Designing a nanobody against a bacterial GIY-YIG nuclease family protein

The target was a bacterial GIY-YIG nuclease family protein, possibly a single domain of it: MYYVYILQSKKNQSLYIGYTTDIEKRLTEHNSGKSQATRPFRPYELIYYEAFVNMKDAKSREEYLKSGWGRRTINKMLKNYFL

The starting binder was a nanobody (VHH): EVQLVESGGGLVQPGGSLRLSCVGSGRMDRVNFMGWYRQAPGQEPEFLARIFWNGRTNYADSVKGRFTISRDLAKSTVYLQMDYLKPEDTAVYYCNALEFDSNEEAWGQGTQVTVSS

Predicted complex (target, then binder):
């Protein structure tokens, strides 16, 4: 399975969107400081993920969620979380 | 590439008010949040407030109830309304923005706020 995930920083509440085949491993990598982009704003919490059978579908979804329209989608689907 | 320019600083008496402005330009559609920090000489920078892409806000406890962050999306501008100012609010105030995905930060040049009688 191919996963697209959303993390939220506990330090500054910013969102980070990524792609992985192993969510638990990837979250551990972020929180242990192995990613330059997320290192300053650790720790992160997993707040959402989607699973795909096809890698290209997962990659396309990642690109969409990183876009301005994708951010509107995130606000809608996590409406109650952001209250 | 987000560029930020602050304005609205100055001298004000204790108990007074100021409104700071931060005008953004460049790729503003990539901004995760915009916010305000301040730094007095010889002190660590202090977070004050931020406003996220979806309009949610965070405040430092030290300024809750006195400072209000707001925005005008049409003008790409974020404001900090500062009320009931005290001498300890004297500092250089900096606007910042965090870009989505890269987590790159942009900073303004700073604007001086001085609260004294």
């Amino acid at each position: 399975m191919y996963y697209v995930y959303i993390l939220q920083s506990k330090k500054n509440q910013s969102l980070y969107i990524g792609y992985t085949t192993d969510i638990e491993k990837r979250l551990t990598e972020h929180n242990s400081g192995k990613s330059q982009a997320t290192r300053p704003f650790r720790p992160y919490e997993l707040i959402y993920y989607e699973a795909f059978v096809n890698m290209k579908d997962a990659k396309s979804r990642e690109e969409y969620l990183k876009s301005g329209w994708g951010r509107r989608t995130i606000n809608k689907m996590l409406k109650n979380y952001f209250l | 590439e987000v560029q930020l320019v602050e304005s609205g600083g100055g001298l004000v008496q204790p108990g007074g008010s100021l409104r700071l402005s931060c005008v953004g330009s460049g790729r503003m559609d990539r901004v995760n949040f915009m916010g305000w920090y301040r730094q007095a000489p010889g002190q660590e920078p202090e977070f004050l407030a931020r406003i996220f892409w979806n309009g949610r806000t965070n405040y430092a406890d030290s300024v809750k109830g006195r400072f209000t962050i707001s925005r005008d999306l049409a003008k790409s501008t974020v404001y900090l309304q500062m009320d009931y100012l005290k001498p300890e609010d004297t500092a250089v105030y900096y606007c910042n923005a965090l870009e989505f995905d890269s987590n790159e930060e942009a900073w303004g040049q700073g604007t001086q706020v001085t609260v004294s009688s």

The site ran from the target's N12 loop and Q13–L15 strand to its A37, F41 and Y44, and to helical residues including K66, R71, N75 and F82. All three binder CDR loops reached it. Numbering is sequential along each chain, not by an antibody scheme. Structures and binding changes alike came from a model's predictions, and none was measured. Each mutant carried one or two binder swaps and was compared with the incumbent, the best design up to then.

1. N32Y in CDR1 with D101G in CDR3 was predicted to diminish binding greatly. Binder N32 had rested on target S14 and hydrogen-bonded to the L15 backbone, while binder D101 lay against target K66. The mutant could not be placed reliably. Tyrosine's bulk or glycine's flexibility could have been responsible.

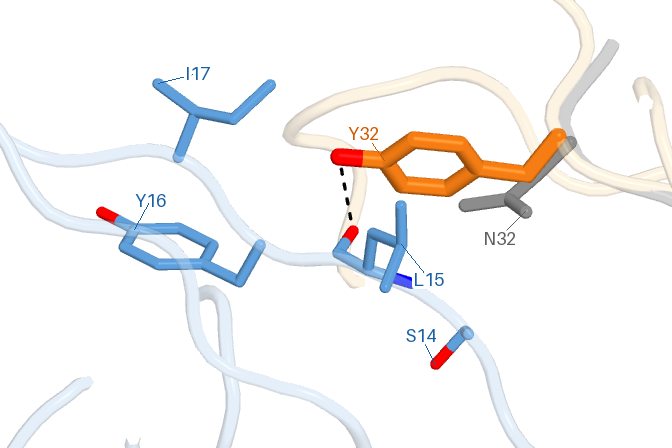
N32Y near target S14, L15, Y16 and I17, with the old side chain gray, the new one orange and target residues blue. These views use one predicted model apiece and draw its polar contacts as dashes; some don't hold up in repeat predictions, and the text doesn't count them.

2. F52L and N58H, both in CDR2, left predicted affinity about level. Leucine kept the phenylalanine's contact with target Q13 but lost N12, and histidine settled against Q13, which asparagine had only grazed. An aromatic ring at 52 seemed dispensable, although the histidine may have compensated. Neither swap was kept.

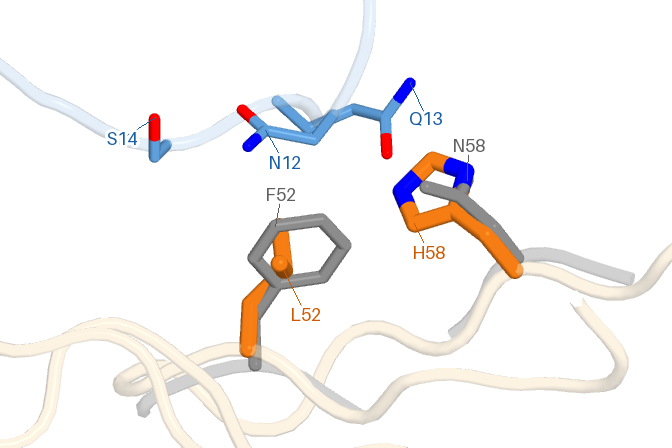
F52L and N58H beside target N12, Q13 and S14.

3. D101N was predicted to boost binding, and this mutant became the incumbent. The aspartate had touched target K66; the asparagine instead lay on target Y16 and I17 and hydrogen-bonded to the I17 backbone. An amide can donate a hydrogen bond where a carboxylate cannot, and pairing with the strand apparently outweighed having a negative charge near lysine.

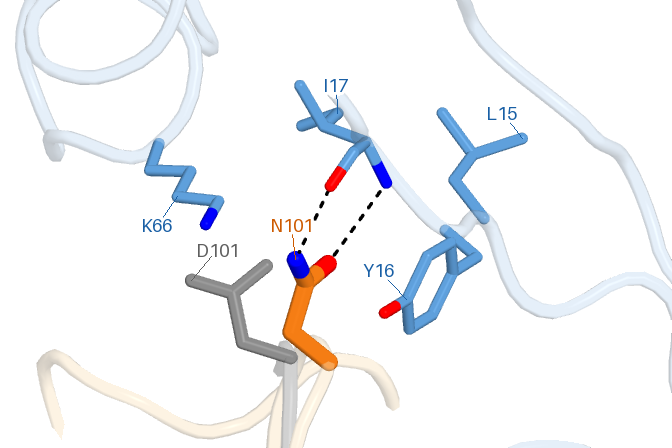
D101N with target L15, Y16, I17 and K66.

4. With F52S, predicted affinity fell sharply. The phenylalanine had covered target Q13, and the serine mutant had no dependable pose. Since leucine had been tolerated, this CDR2 position probably needed nonpolar bulk that serine lacks.

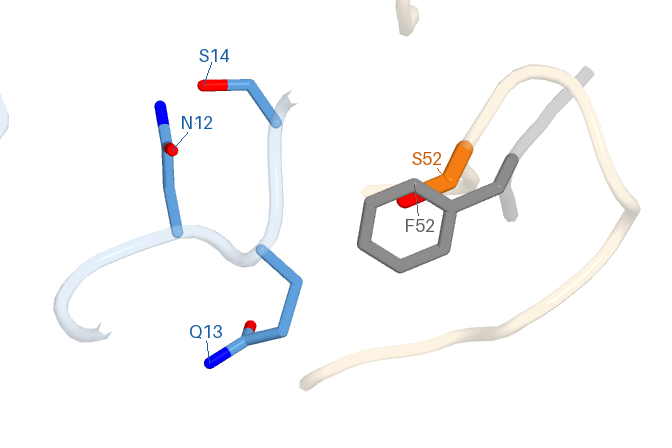
F52S near target N12, Q13 and S14.

5. N32Q with F100W was predicted to be harmless, but no better, and was set aside. Glutamine preserved the S14 contact and the bond to the target's L15 backbone, and also leaned on L15. In CDR3, tryptophan kept the contact with target R71 and reached L15 too. Meanwhile binder N103 traded its hydrogen bonds to target A37 and Y44, and its F41 contact, for a Q36 backbone bond and contact with P40. Gains and losses may have cancelled.

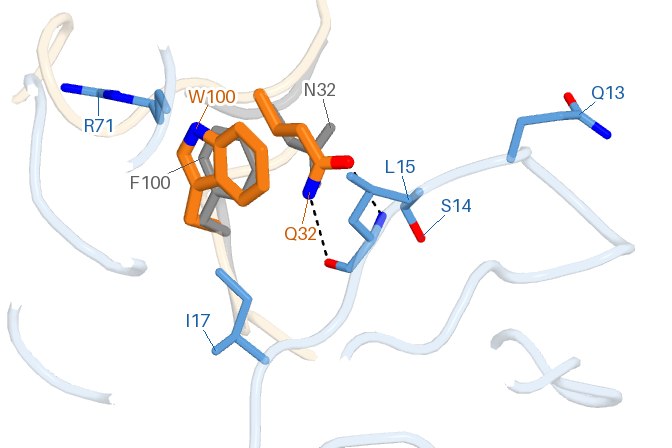
N32Q and F100W among target S14, L15, I17 and R71.

6. F52Y with F100E was predicted to be very harmful. The binder's two phenylalanines had lain on target Q13 and R71, respectively, and no trustworthy complex emerged without them. Glutamate might seem a natural partner for arginine, but it removed a ring able to stack against that side chain. The added hydroxyl at 52 could also have been at fault.

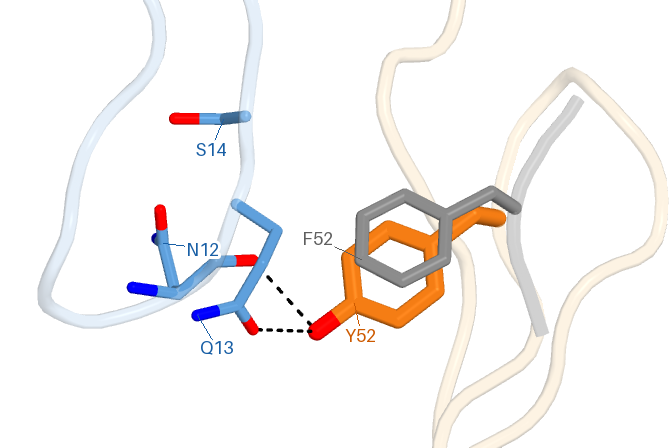
F52Y beside target N12, Q13 and S14.

7. Predicted affinity dropped steeply for W53F with N103G, and the pose became uncertain. In CDR2, W53 had spanned target L15, R71 and F82. In CDR3, N103 had touched target F41 and hydrogen-bonded to Y44 and the A37 backbone. A smaller ring covers less surface and glycine has no side chain to bond with, so either loss might have sufficed.

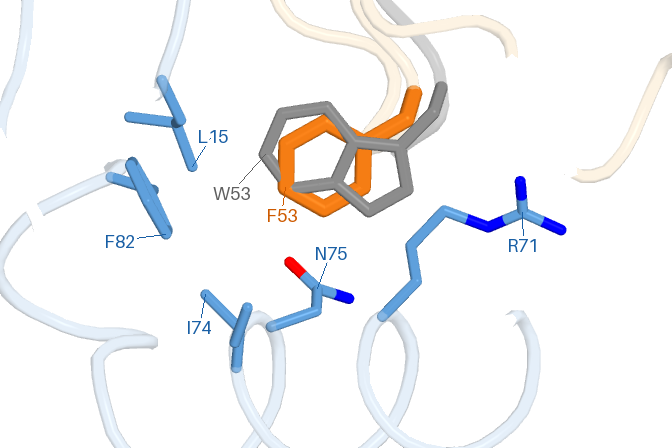
W53F facing target L15, R71, I74, N75 and F82.

8. N32K alone was predicted to diminish binding severely, leaving no convincing pose. It replaced the neutral amide that met target S14 and the L15 backbone with a long, positive side chain. Glutamine had fitted, so the charge or the still greater reach was the likely problem.

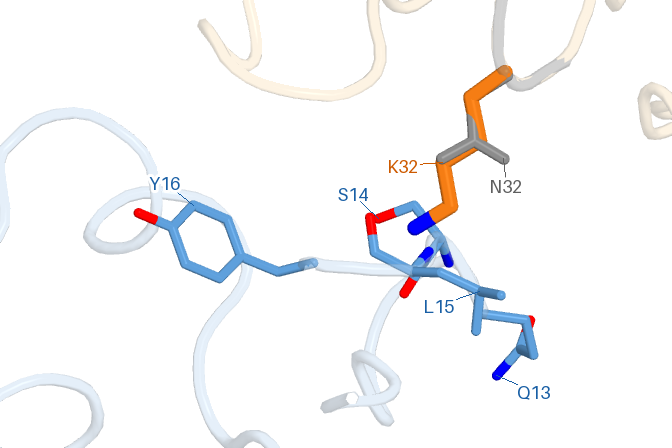
N32K overlaid on the earlier design's pose, near target Q13, S14, L15 and Y16.

9. N32W with E105M brought a large fall in predicted affinity. The model could not settle on a complex once the binder lost its amide at target S14 and L15 and its CDR3 glutamate against target F41. Crowding by a ring at 32 would also fit mutant 1, though neither mutant isolated it.

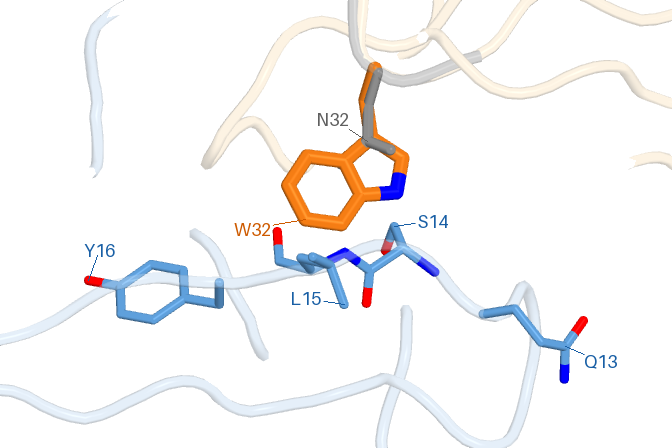
N32W overlaid on the earlier design's pose, near target Q13, S14, L15 and Y16.

10. D29T with F100Y was predicted to be harmful. In CDR1, threonine kept the hydrogen bond from the binder's backbone to target R71. Tyrosine stayed on R71 and added target I17 and K66, so the extra contacts brought no net benefit. Losing a negative charge near R71, or burying a hydroxyl, may have cost more than they gave.

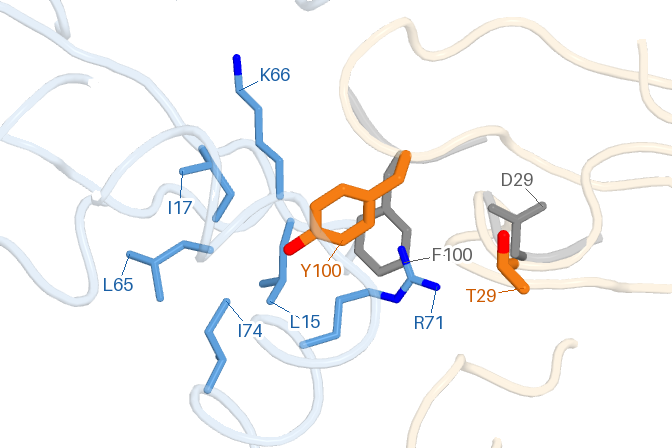
F100Y and D29T with target L15, I17, K66 and R71.

11. N32Q by itself made no real difference to predicted binding and was not adopted. The longer amide held the same S14 contact and L15 backbone bond on the target. Binder F100 gained target L15, binder W53 lost R71, and binder N103 shifted from A37 and F41 toward Q36 and P40. The strand seemed to accept either amide.

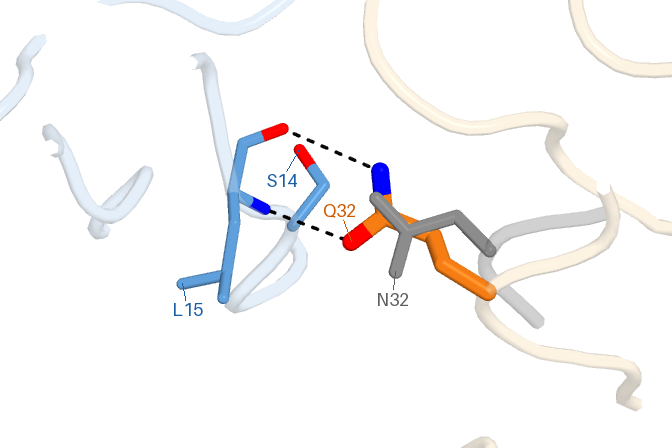
N32Q against target S14 and L15.

12. Predicted affinity fell with N54Y. The CDR2 asparagine had hydrogen-bonded to target N75, whereas tyrosine merely lay against N75 and F82. Binder F100 also picked up target I17. The added packing apparently did not repay the lost bond between two amides.

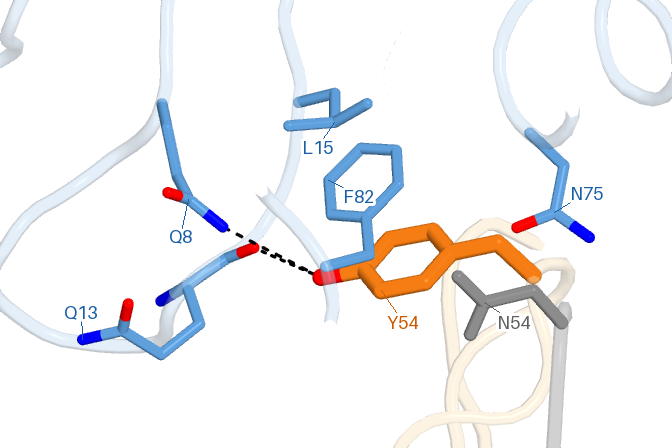
N54Y near target Q13, L15, N75 and F82.

13. D29P with R50K was predicted to diminish binding. Proline retained the backbone bond to target R71, and lysine in CDR2 hydrogen-bonded to the backbone of target N12, where arginine had simply rested. Binder N103 again left A37, F41 and Y44 for Q36 and P40, but that shift had been tolerated before. As in mutant 10, losing the charge at 29 was a possible cause, though not an isolated one.

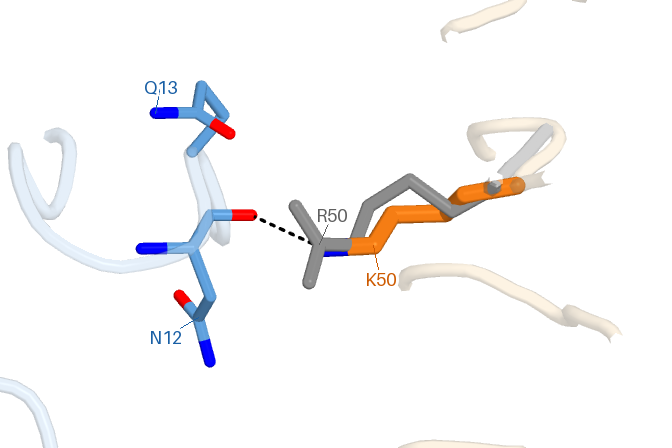
R50K beside target N12 and Q13.

14. E105W was predicted to be harmless, with no gain to carry forward. Tryptophan lay on target F41 just as glutamate had. That such different side chains served equally suggested an undemanding position, and pointed further toward N32W as the trouble in mutant 9.

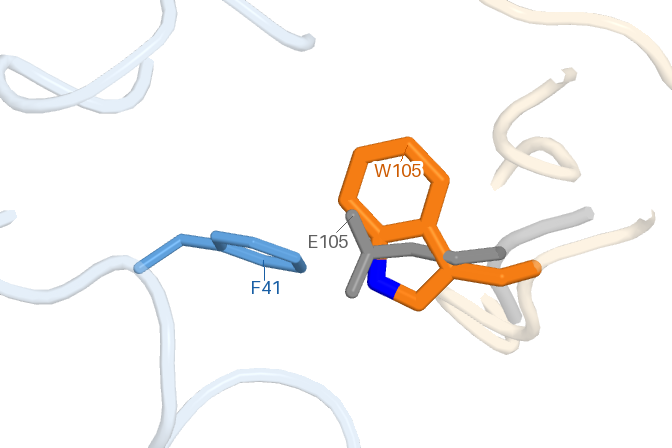
E105W against target F41.

15. For F33S with L98A, predicted affinity plunged and no reliable pose remained. F33 in CDR1 had covered target N12 and S14, and L98 in CDR3 had met target F41. Both swaps stripped away nonpolar bulk, plausibly leaving gaps, but their shares could not be separated.

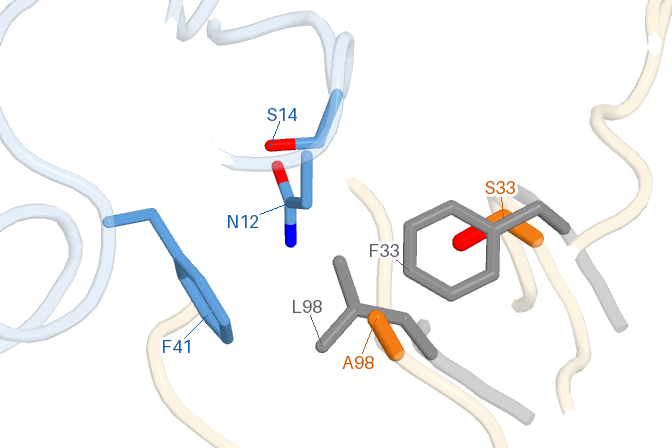
L98A and F33S with target N12, S14 and F41.

16. R30W with N101F was predicted to be highly harmful, and the binder's placement became doubtful. R30 in CDR1 had no stable target contact, whereas N101 had touched target Y16 and bonded to the I17 backbone. Phenylalanine has no side-chain hydrogen-bonding group, making it the likelier culprit, although tryptophan could have disturbed CDR1.

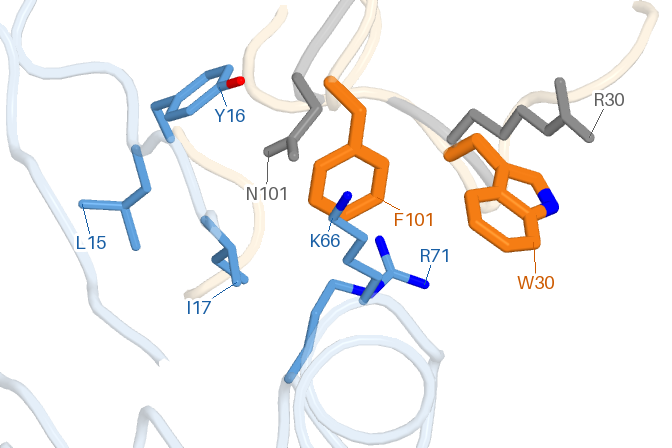
N101F and R30W near target Y16, I17, K66 and R71.

17. N32Q with R56L left predicted binding essentially unchanged, and the incumbent stayed. Glutamine again met target S14 and the L15 backbone, with binder F100 reaching L15 and binder N103 shifting as in mutant 5. In CDR2, leucine took over arginine's contact with target F82, suggesting that this contact needed a hydrocarbon surface more than a charge.

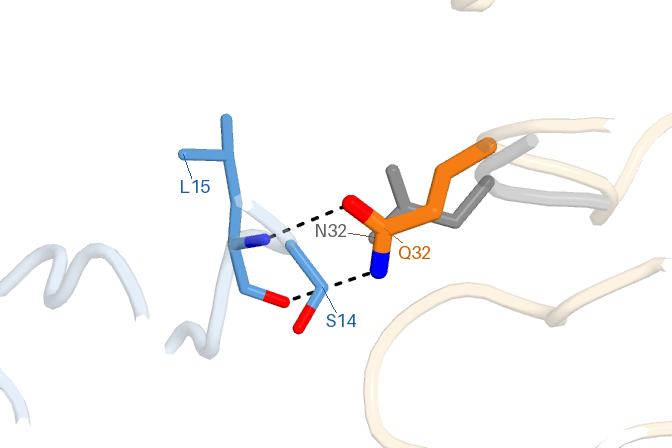
N32Q next to target S14 and L15.

18. R30L with N32Q was predicted to boost binding greatly, and both swaps entered the new incumbent. Glutamine lay on target S14 and L15 and kept the backbone bond, while binder F33 lost S14. Leucine, like the arginine before it, made no lasting target contact, so the contacts did not explain the gain. Because N32Q alone had been neutral, R30L or the combination was implicated. Perhaps removing a positive charge helped CDR1 sit near target R71.

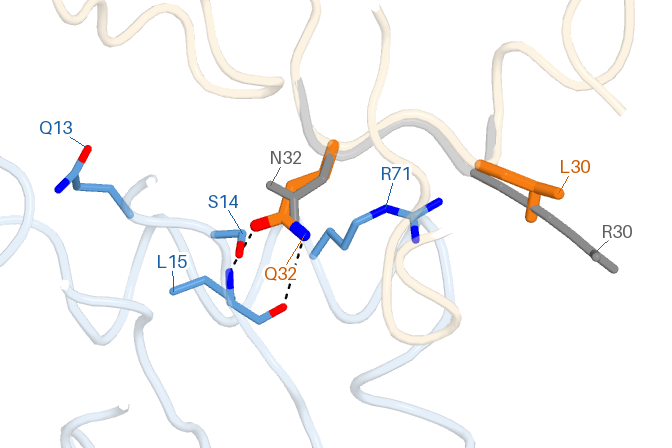
N32Q and R30L with target Q13, S14, L15 and R71.

The best design overall was mutant 18, carrying R30L, N32Q and D101N. Its predicted binding was far better than the start's, and its modelled interface was moderately confident: EVQLVESGGGLVQPGGSLRLSCVGSGRMDLVQFMGWYRQAPGQEPEFLARIFWNGRTNYADSVKGRFTISRDLAKSTVYLQMDYLKPEDTAVYYCNALEFNSNEEAWGQGTQVTVSS

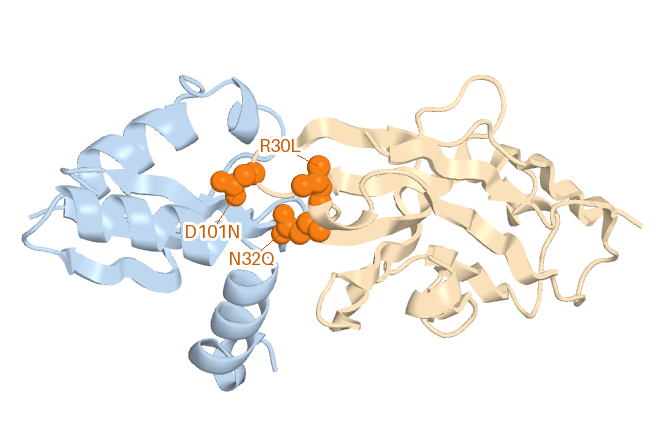
The final complex, with the target pale blue, the binder pale orange and side chains that differ from the start as orange spheres.

Against this target, the predictions favored neutral amides at the binder's hydrogen-bonding positions: asparagine or glutamine at 32 for the target's L15 backbone, asparagine at 101 for the I17 backbone, and asparagine at 54 for N75. They also favored nonpolar bulk at binder 52, against target Q13, and leucine at 30 when paired with Q32. Paired swaps gave weaker grounds for keeping binder D29, F33, R50, W53, L98 and N103, and a ring such as phenylalanine at 100 against target R71. Binder positions 56 and 105 appeared permissive. The predictions argued against lysine, and probably large rings, at 32, against serine at 52, and against trading a hydrogen-bonding amide for extra aromatic packing.